# Reviewing a minibinder against an Asp23/Gls24 family protein

A lone tryptophan marked one end of the binding site on the target, an Asp23/Gls24 family envelope stress response protein from Actinomycetes. From there, a hydrophobic helical face led to a patch rich in arginine. The 65-residue binder met this surface with two helices.

Target sequence: MAVEQTPDPLERATIALRDETETGWVEVSQSVMDRVRTLVTPASAVISFTADGRAERDARGSVVRVSGRILAPRLRDAVDTPDRAADSVDIEVDDDRCTAIRIALVCRYGLDLQAEGRAARTAAAAVVHELLGHDPDFDPERDIAIDVVDVVDGDPHTE

Starting binder: SNYYQQLLIEYIFKEAKRIMKKGYKKYGGEEEIKKQMKKDYEEIAEYLDEVGLPASEELIEKFLN

This is the structural model for those sequences.
């Protein structure tokens, strides 16, 4: 029976550090794919409202719904400028209604961040109005939260 | 219709980029991260194509090259 050799303490520490790094890369890559699968999965549709605050109905009398899959892309597109980038867009849906939107921004250094936040909220509110109409229980000033989470010297879209 | 689909696909790539840049920086240097992100973008594009969301040539160029 051959005697198994155990690695010396330094070799064991090196192997353990390498294994932790490889696990970390795999976990990040798996988190990416899990997020992608979530975004591709058909989401609950969100009720669309008329300008007078009633659920919108099509010619057949069925309630009009907007796919939840298009709301976040439209919000990001609307709030992005050369000087600010949406880092994340989170939409809360309850009973097929949009109840909250949270947008994290990365902004270029030197901007008036309160003004950027107000402009982003205004742009997001316009998207909500365009796609979802007037939900009487949704107040853009209360229910759209804009948070500047980082300020960068370079391009906020690449950093 | 294809416009809105490509807007969704671009959003998916941007979300992936956010996760990758924040997650990988604990574990590697810039060149290693860049190589891994390219592999991940390729996997994402293949998956999206399989599920009926083929990325346009413009989006492929933007993220994979």
């Amino acid at each position: 029976m051959a005697v198994e050799q155990t690695p010396d303490p330094l070799e064991r520490a090196t192997i353990a550090l390498r294994d932790e790094t490889e696990t970390g890369w795999v976990e990040v890559s798996q988190s990416v794919m899990d997020r992608v699968r979530t975004l591709v999965t058909p989401a609950s549709a969100v009720i669309s409202f008329t300008a007078d605050g009633r659920a919108e109905r099509d010619a057949r009398g069925s309630v009009v719904r907007v796919s939840g899959r298009i709301l976040a892309p439209r919000l990001r597109d609307a709030v992005d400028t050369p000087d600010r980038a949406a880092d994340s867009v989170d939409i809360e849906v309850d009973d097929d209604r949009c109840t909250a939107i949270r947008i994290a921004l990365v902004c270029r250094y030197g901007l008036d961040l309160q003004a950027e936040g107000r402009a982003a909220r205004t742009a997001a509110a316009a998207v909500v109005h365009e796609l979802l109409g007037h939900d009487p229980d949704f107040d853009p000033e209360r229910d759209i939260a804009i948070d500047v989470v980082d300020v960068v010297d370079g391009d906020p879209h690449t950093e | 219709s294809n416009y809105y689909q490509q807007l969704l696909i671009e959003y998916i790539f941007k979300e992936a980029k956010r996760i990758m840049k924040k997650g990988y920086k604990k574990y590697g240097g810039e060149e290693e991260i860049k190589k891994q992100m390219k592999k991940d973008y390729e996997e994402i594009a293949e998956y999206l194509d399989e599920v009926g969301l083929p990325a346009s040539e413009e989006l492929i160029e933007k993220f994979l090259n």

All structures and outcomes here were computed, by predicting each complex and evaluating its interface, and none was measured. Each step made substitutions in the working design, the best binder so far, and was compared with it.

## Step 1: Y11M and E15V

The binder's Y11 lay against target L39, A72, P73 and R76, while its E15 touched L39 and formed salt bridges with R35 and R76. The variant was predicted to bind far worse and was dropped. It could not be placed reliably on the target. Losing aromatic packing, charge pairing or both was a plausible cause.

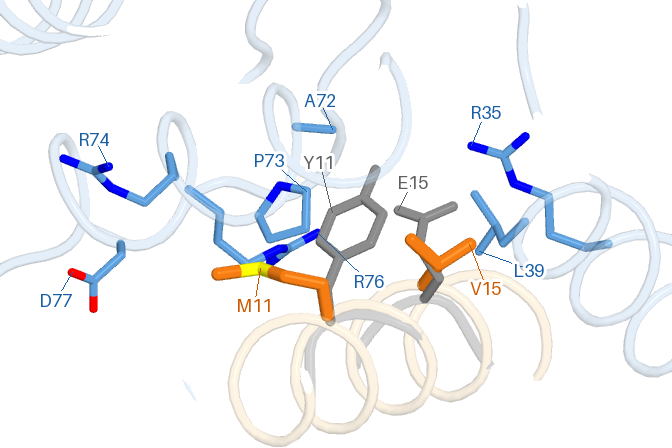
Y11M and E15V laid onto the earlier design's pose near target R35, L39, P73 and R76, with old side chains gray, new ones orange and target residues blue. Each close-up shows one of several predicted models, with close polar atoms joined by dashes; a bond that most other predictions lack is treated as absent in the text.

## Step 2: K17T and Q36Y

Binder K17 only grazed target T158, and binder Q36 rested on the tryptophan, W25. The pair was predicted to be tolerated, and the starting design stayed in place. T17 made no lasting contact, while Y36 still covered W25, which may explain the tolerance. Binder L7 lost target P73 and binder Y27 lost a backbone hydrogen bond to W25, at no evident net cost.

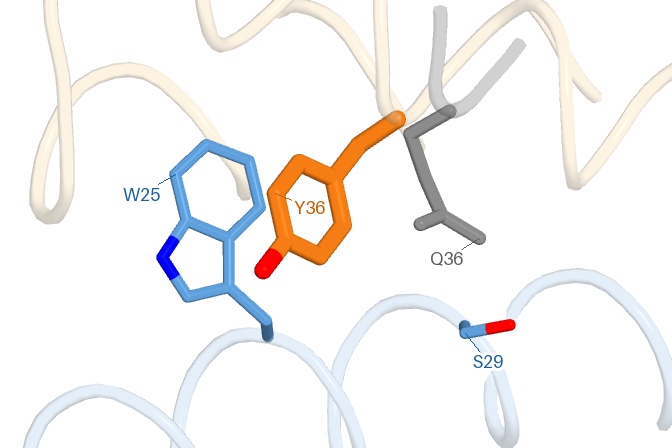
Q36Y beside target W25 and S29.

## Step 3: Y27L and K38R

Binder Y27 touched target T21, G24 and W25, whereas binder K38 had no regular partner. Predicted binding was essentially unchanged, and neither substitution was kept. L27 gave up T21 and the backbone hydrogen bond but held G24 and W25, suggesting that an aliphatic side chain supplied enough packing.

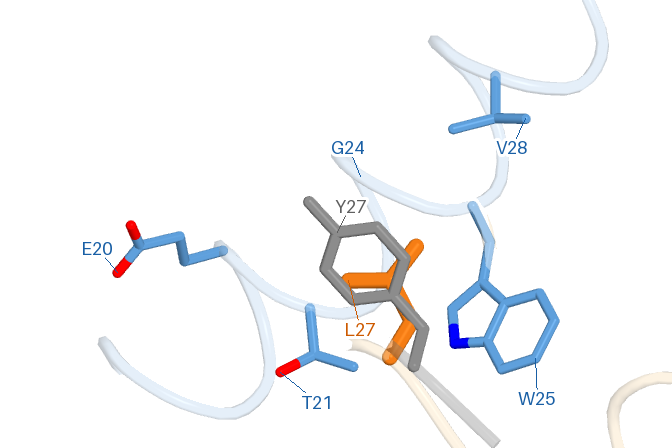
Y27L near target T21, G24, W25 and V28.

## Step 4: L8F and K17I

In the binder's first helix, L8 sat against target R69 and P73, and K17 brushed target T158. These substitutions were predicted to boost binding, and both entered the working design. F8 kept the same partners, I17 had no stable contact, and binder M20 reached target V32. An aromatic ring may have covered the proline and arginine better than leucine, although F8 was not tested alone.

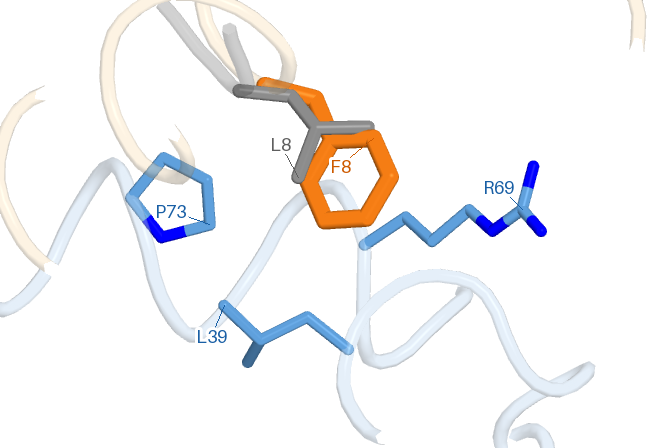
L8F with target L39, R69 and P73.

## Step 5: Q36R

Arginine replaced the binder glutamine that leaned on target W25. The modelled interaction remained about as strong, so the working design kept Q36. R36 preserved the tryptophan contact and added a salt bridge to target E22, and binder I33 also met W25. The cost of desolvating and ordering the charged side chains may have offset these gains.

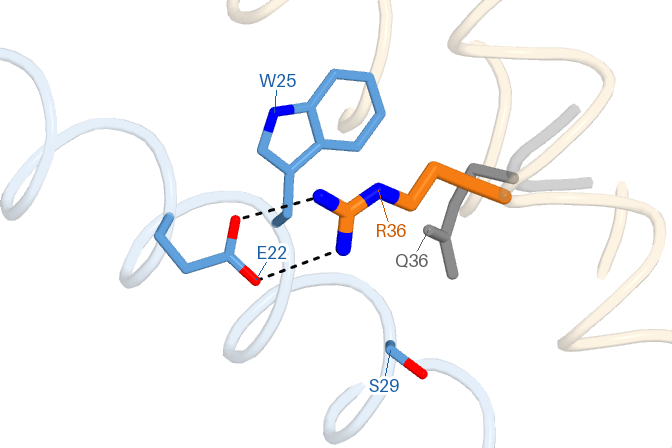
Q36R alongside target E22, W25 and S29.

## Step 6: I12E, I19N and E43Y

All three binder positions faced the target's hydrophobic stretch: I12 contacted V36 and L39, I19 contacted V32 and R35, and E43 contacted M33. The combination was predicted to be severely damaging and was discarded. No dependable binding arrangement emerged. Putting charged or polar groups against valines and leucine was probably costly, though the tyrosine could also have contributed.

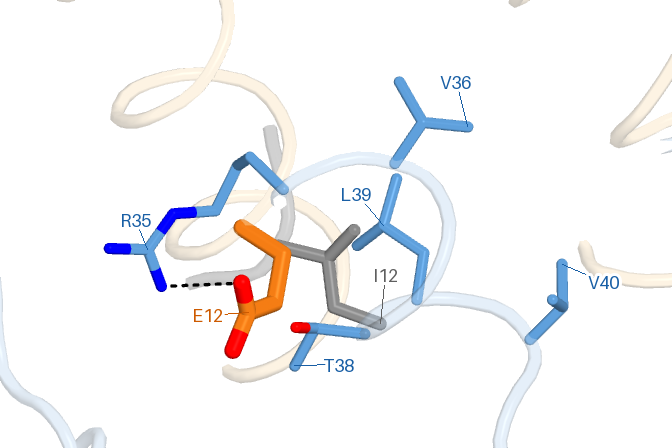
I12E among target R35, V36, L39 and V40.

## Step 7: Y11E, Y27I and I44Y

Binder Y11 nestled among target L39, A72, P73 and R76. Binder Y27 spanned T21, G24 and W25, and binder I44 met V32 and V36. Predicted binding was far weaker, and the working design stood. The complex was too uncertain to assign contacts. As in step 1, removing the Y11 ring was a possible cause, as was crowding by the bulkier Y44.

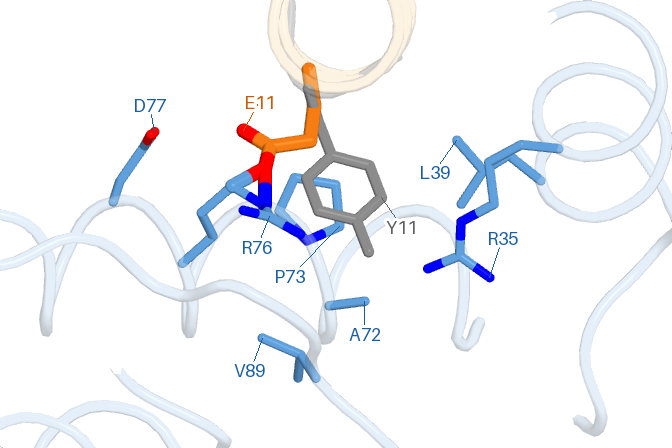
Y11E amid target L39, A72, P73 and R76.

## Step 8: Y4D

Y4, near the start of the binder's first helix, had no persistent contact with the target. With aspartate there, the modelled interaction got much stronger, and the substitution was carried forward. D4 touched target I70 and formed a salt bridge with R74, while binder L7 regained contact with target R74 and D77. The short acidic side chain probably secured this end of the helix against the basic patch.

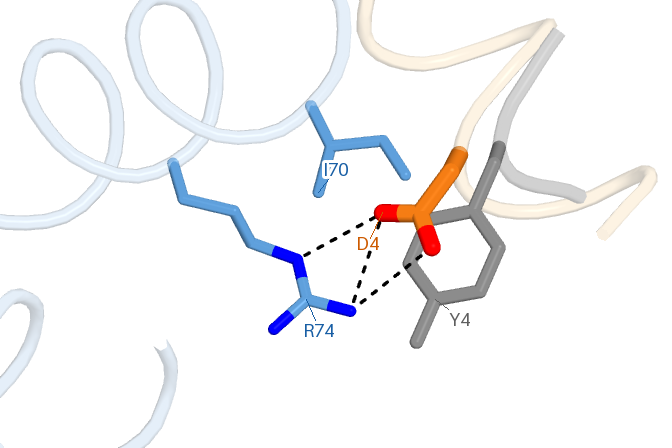
Y4D next to target I70 and R74.

## Step 9: E15D, Q36R and D40N

Binder E15 paired with target R35 and R76 and touched L39. In the binder's second helix, Q36 lay on target W25 and D40 hydrogen-bonded to target S29. The set was predicted to be advantageous, and all three joined the working design.

D15 kept R35 and L39 but lost R76, and N40 preserved the bond to S29. R36 bridged to target E22 and shared W25 with binder I33. Since Q36R alone had been neutral, the gain presumably involved the other substitutions or their combination.

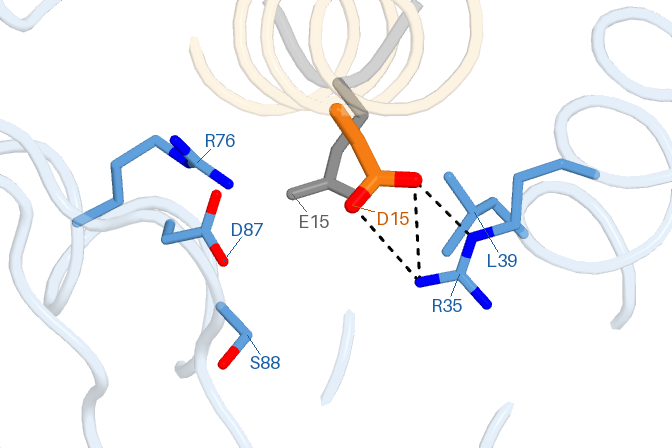
E15D near target R35, L39, R76 and D87.

## Step 10: F8L and R36Y

Binder F8 covered target R69 and P73, and binder R36 engaged E22 and W25. This pair was predicted to diminish binding and was set aside. L8 retained the same neighbors. Y36 traded the salt bridge for a hydrogen bond to E22 and touched W25 and S29, while nearby contacts rearranged. Because tyrosine had been tolerated in step 2, losing the F8 ring was a reasonable but unproven explanation.

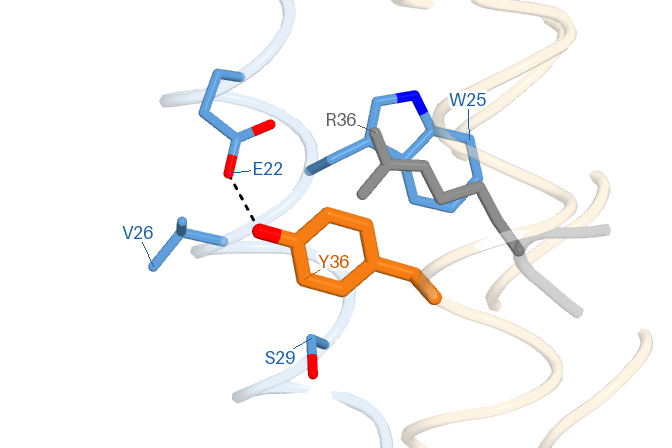
R36Y with target E22, W25, V26 and S29.

## Step 11: D4I

The binder's D4 sat by target I70 and paired with R74. The isoleucine variant was predicted to bind much worse, so aspartate stayed. I4 made no sustained contact, and binder L7 lost target P73, R74 and D77. Neither tyrosine nor isoleucine had engaged the target here, which pointed to a need for charge pairing over hydrophobic bulk.

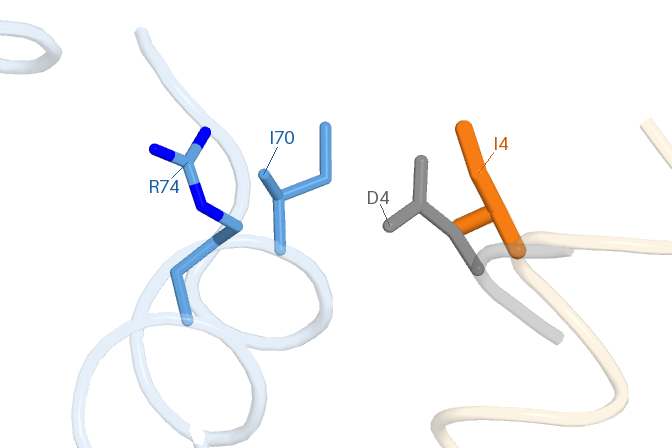
D4I beside target I70 and R74.

## Step 12: Y27I

Binder Y27, lying across target T21, G24 and W25, was now changed on its own. The substitution was predicted to be tolerated, but was not adopted. Like leucine, isoleucine kept G24 and W25 and released T21. This suggested that the damage in step 7 had come mainly from Y11E, I44Y or both.

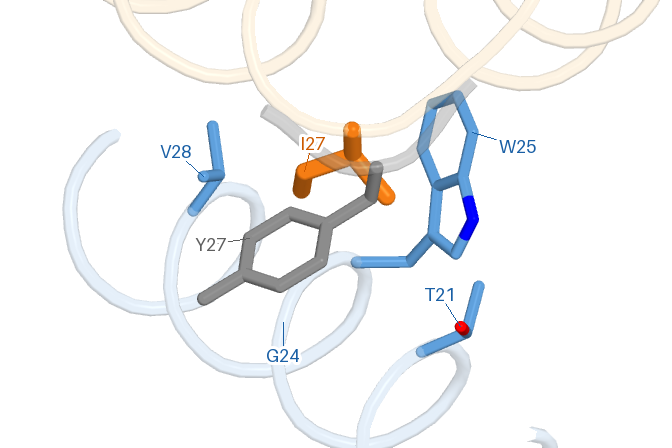
Y27I by target T21, G24, W25 and V28.

## Step 13: L7F

The binder's L7 fitted against target P73, R74 and D77. With phenylalanine, the modelled interaction became far weaker, and leucine was retained. F7 reached P73 and R74 but not D77, and binder D4 lost its salt bridge to R74. The larger ring probably disturbed that neighboring charge pair.

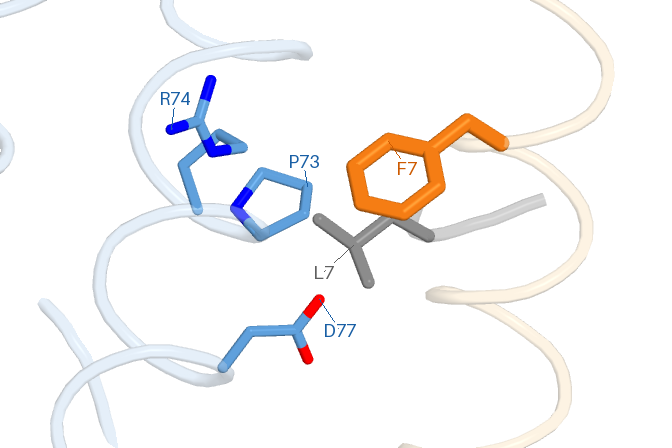
L7F with target P73, R74 and D77.

## Step 14: I33F and Y41F

Binder I33 bordered target W25, while binder Y41 made no consistent contact. Predicted binding was weaker, and both substitutions were dropped. F33 still touched W25, but the surrounding packing shifted and binder R36 lost its bridge to target E22. Crowding around the tryptophan seemed plausible, although an effect of Y41F within the binder could not be excluded.

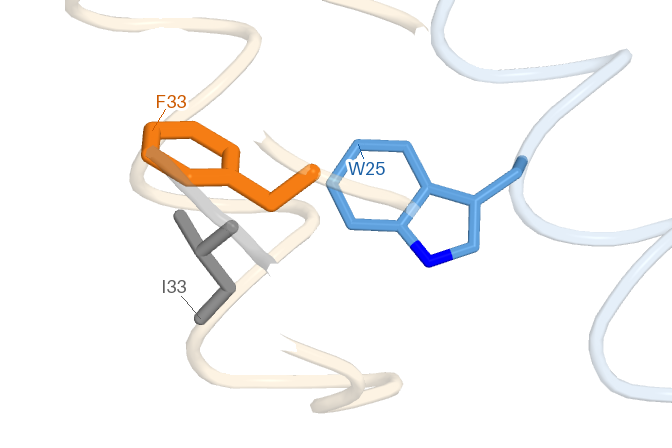
I33F next to target W25.

## Step 15: L7Y, I12L and Y47W

Binder L7 contacted target P73, R74 and D77, and binder I12 met V36 and L39. Binder Y47 stretched over target M33, V36, R37 and V40. The trio was predicted to diminish binding greatly and was rejected.

Y7 added hydrogen bonds to D77 and the P73 backbone, L12 exchanged V36 for V40, and W47 kept the tyrosine's partners. Among other losses, binder D4 again lost its bridge to R74. That echo of step 13 implicated the ring at position 7, without clearing the other substitutions.

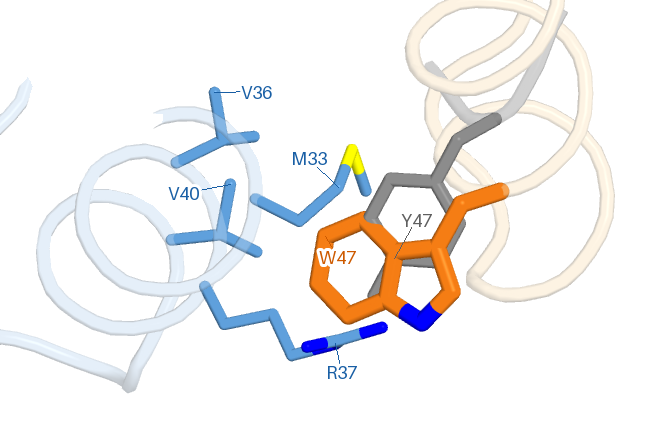
Y47W alongside target M33, V36, R37 and V40.

## Step 16: Y3F and K14R

Binder Y3 skimmed target R74 and D77, while binder K14 lay along target R76 and paired with D80. The variant was predicted to bind worse and was not kept. F3 grazed only R74, and R14 stayed on R76 but lost the D80 salt bridge. Arginine's geometry may have suited that pairing less well, though the missing tyrosine hydroxyl could also have mattered.

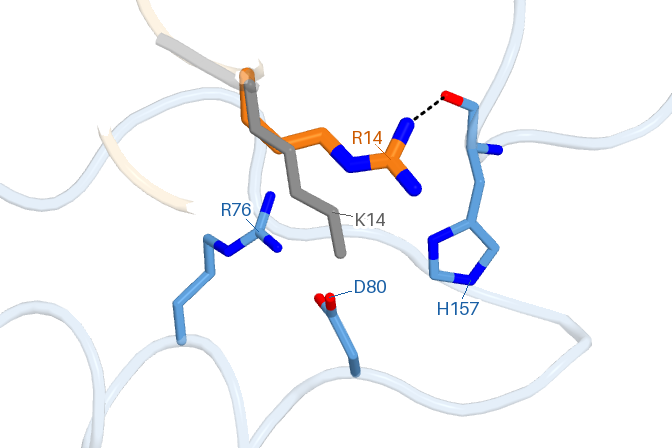
K14R near target R76, D80 and H157.

## The best design and what the predictions favored

The working design from step 9 was the best overall, with far stronger predicted binding than the start and a confidently modelled interface. It carried Y4D, L8F, E15D, K17I, Q36R and D40N.

Final binder: SNYDQQLFIEYIFKDAIRIMKKGYKKYGGEEEIKKRMKKNYEEIAEYLDEVGLPASEELIEKFLN

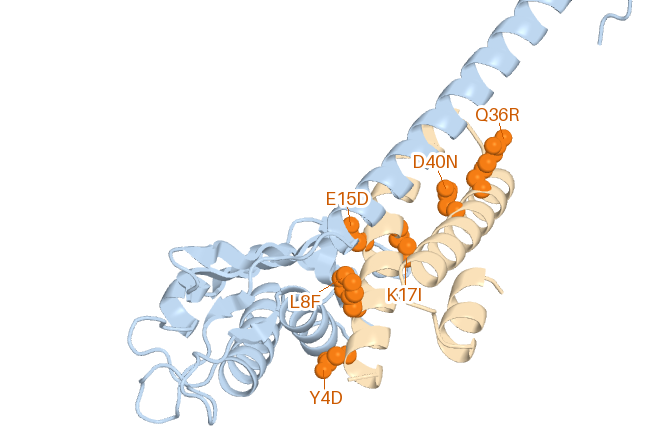
The whole final complex, with the target pale blue, the binder pale orange and side chains that differ from the start as orange spheres.

At the target's basic patch, the predictions most clearly favored aspartate at binder position 4, paired with target R74, and leucine beside it at position 7. Aromatic residues at binder positions 8 and 11 flanked target P73, while binder K14 and D15 complemented target D80 and R35. Support for those four came only from combined substitutions.

Along the target's hydrophobic stretch from V32 to V40, the favored design packed with binder I12, I19, I44, Y47 and L53. Around target W25 there was more latitude: binder position 27 accepted tyrosine, leucine or isoleucine, and position 36 accepted glutamine, arginine or, in the starting background, tyrosine. Either aspartate or asparagine at binder position 40 could hydrogen-bond to target S29.

The predictions argued most directly against hydrophobic residues at binder position 4 and aromatic rings at position 7. Less directly, they disfavored removing the Y11 ring, making positions 12 and 19 polar, and adding bulk at positions 33 and 44.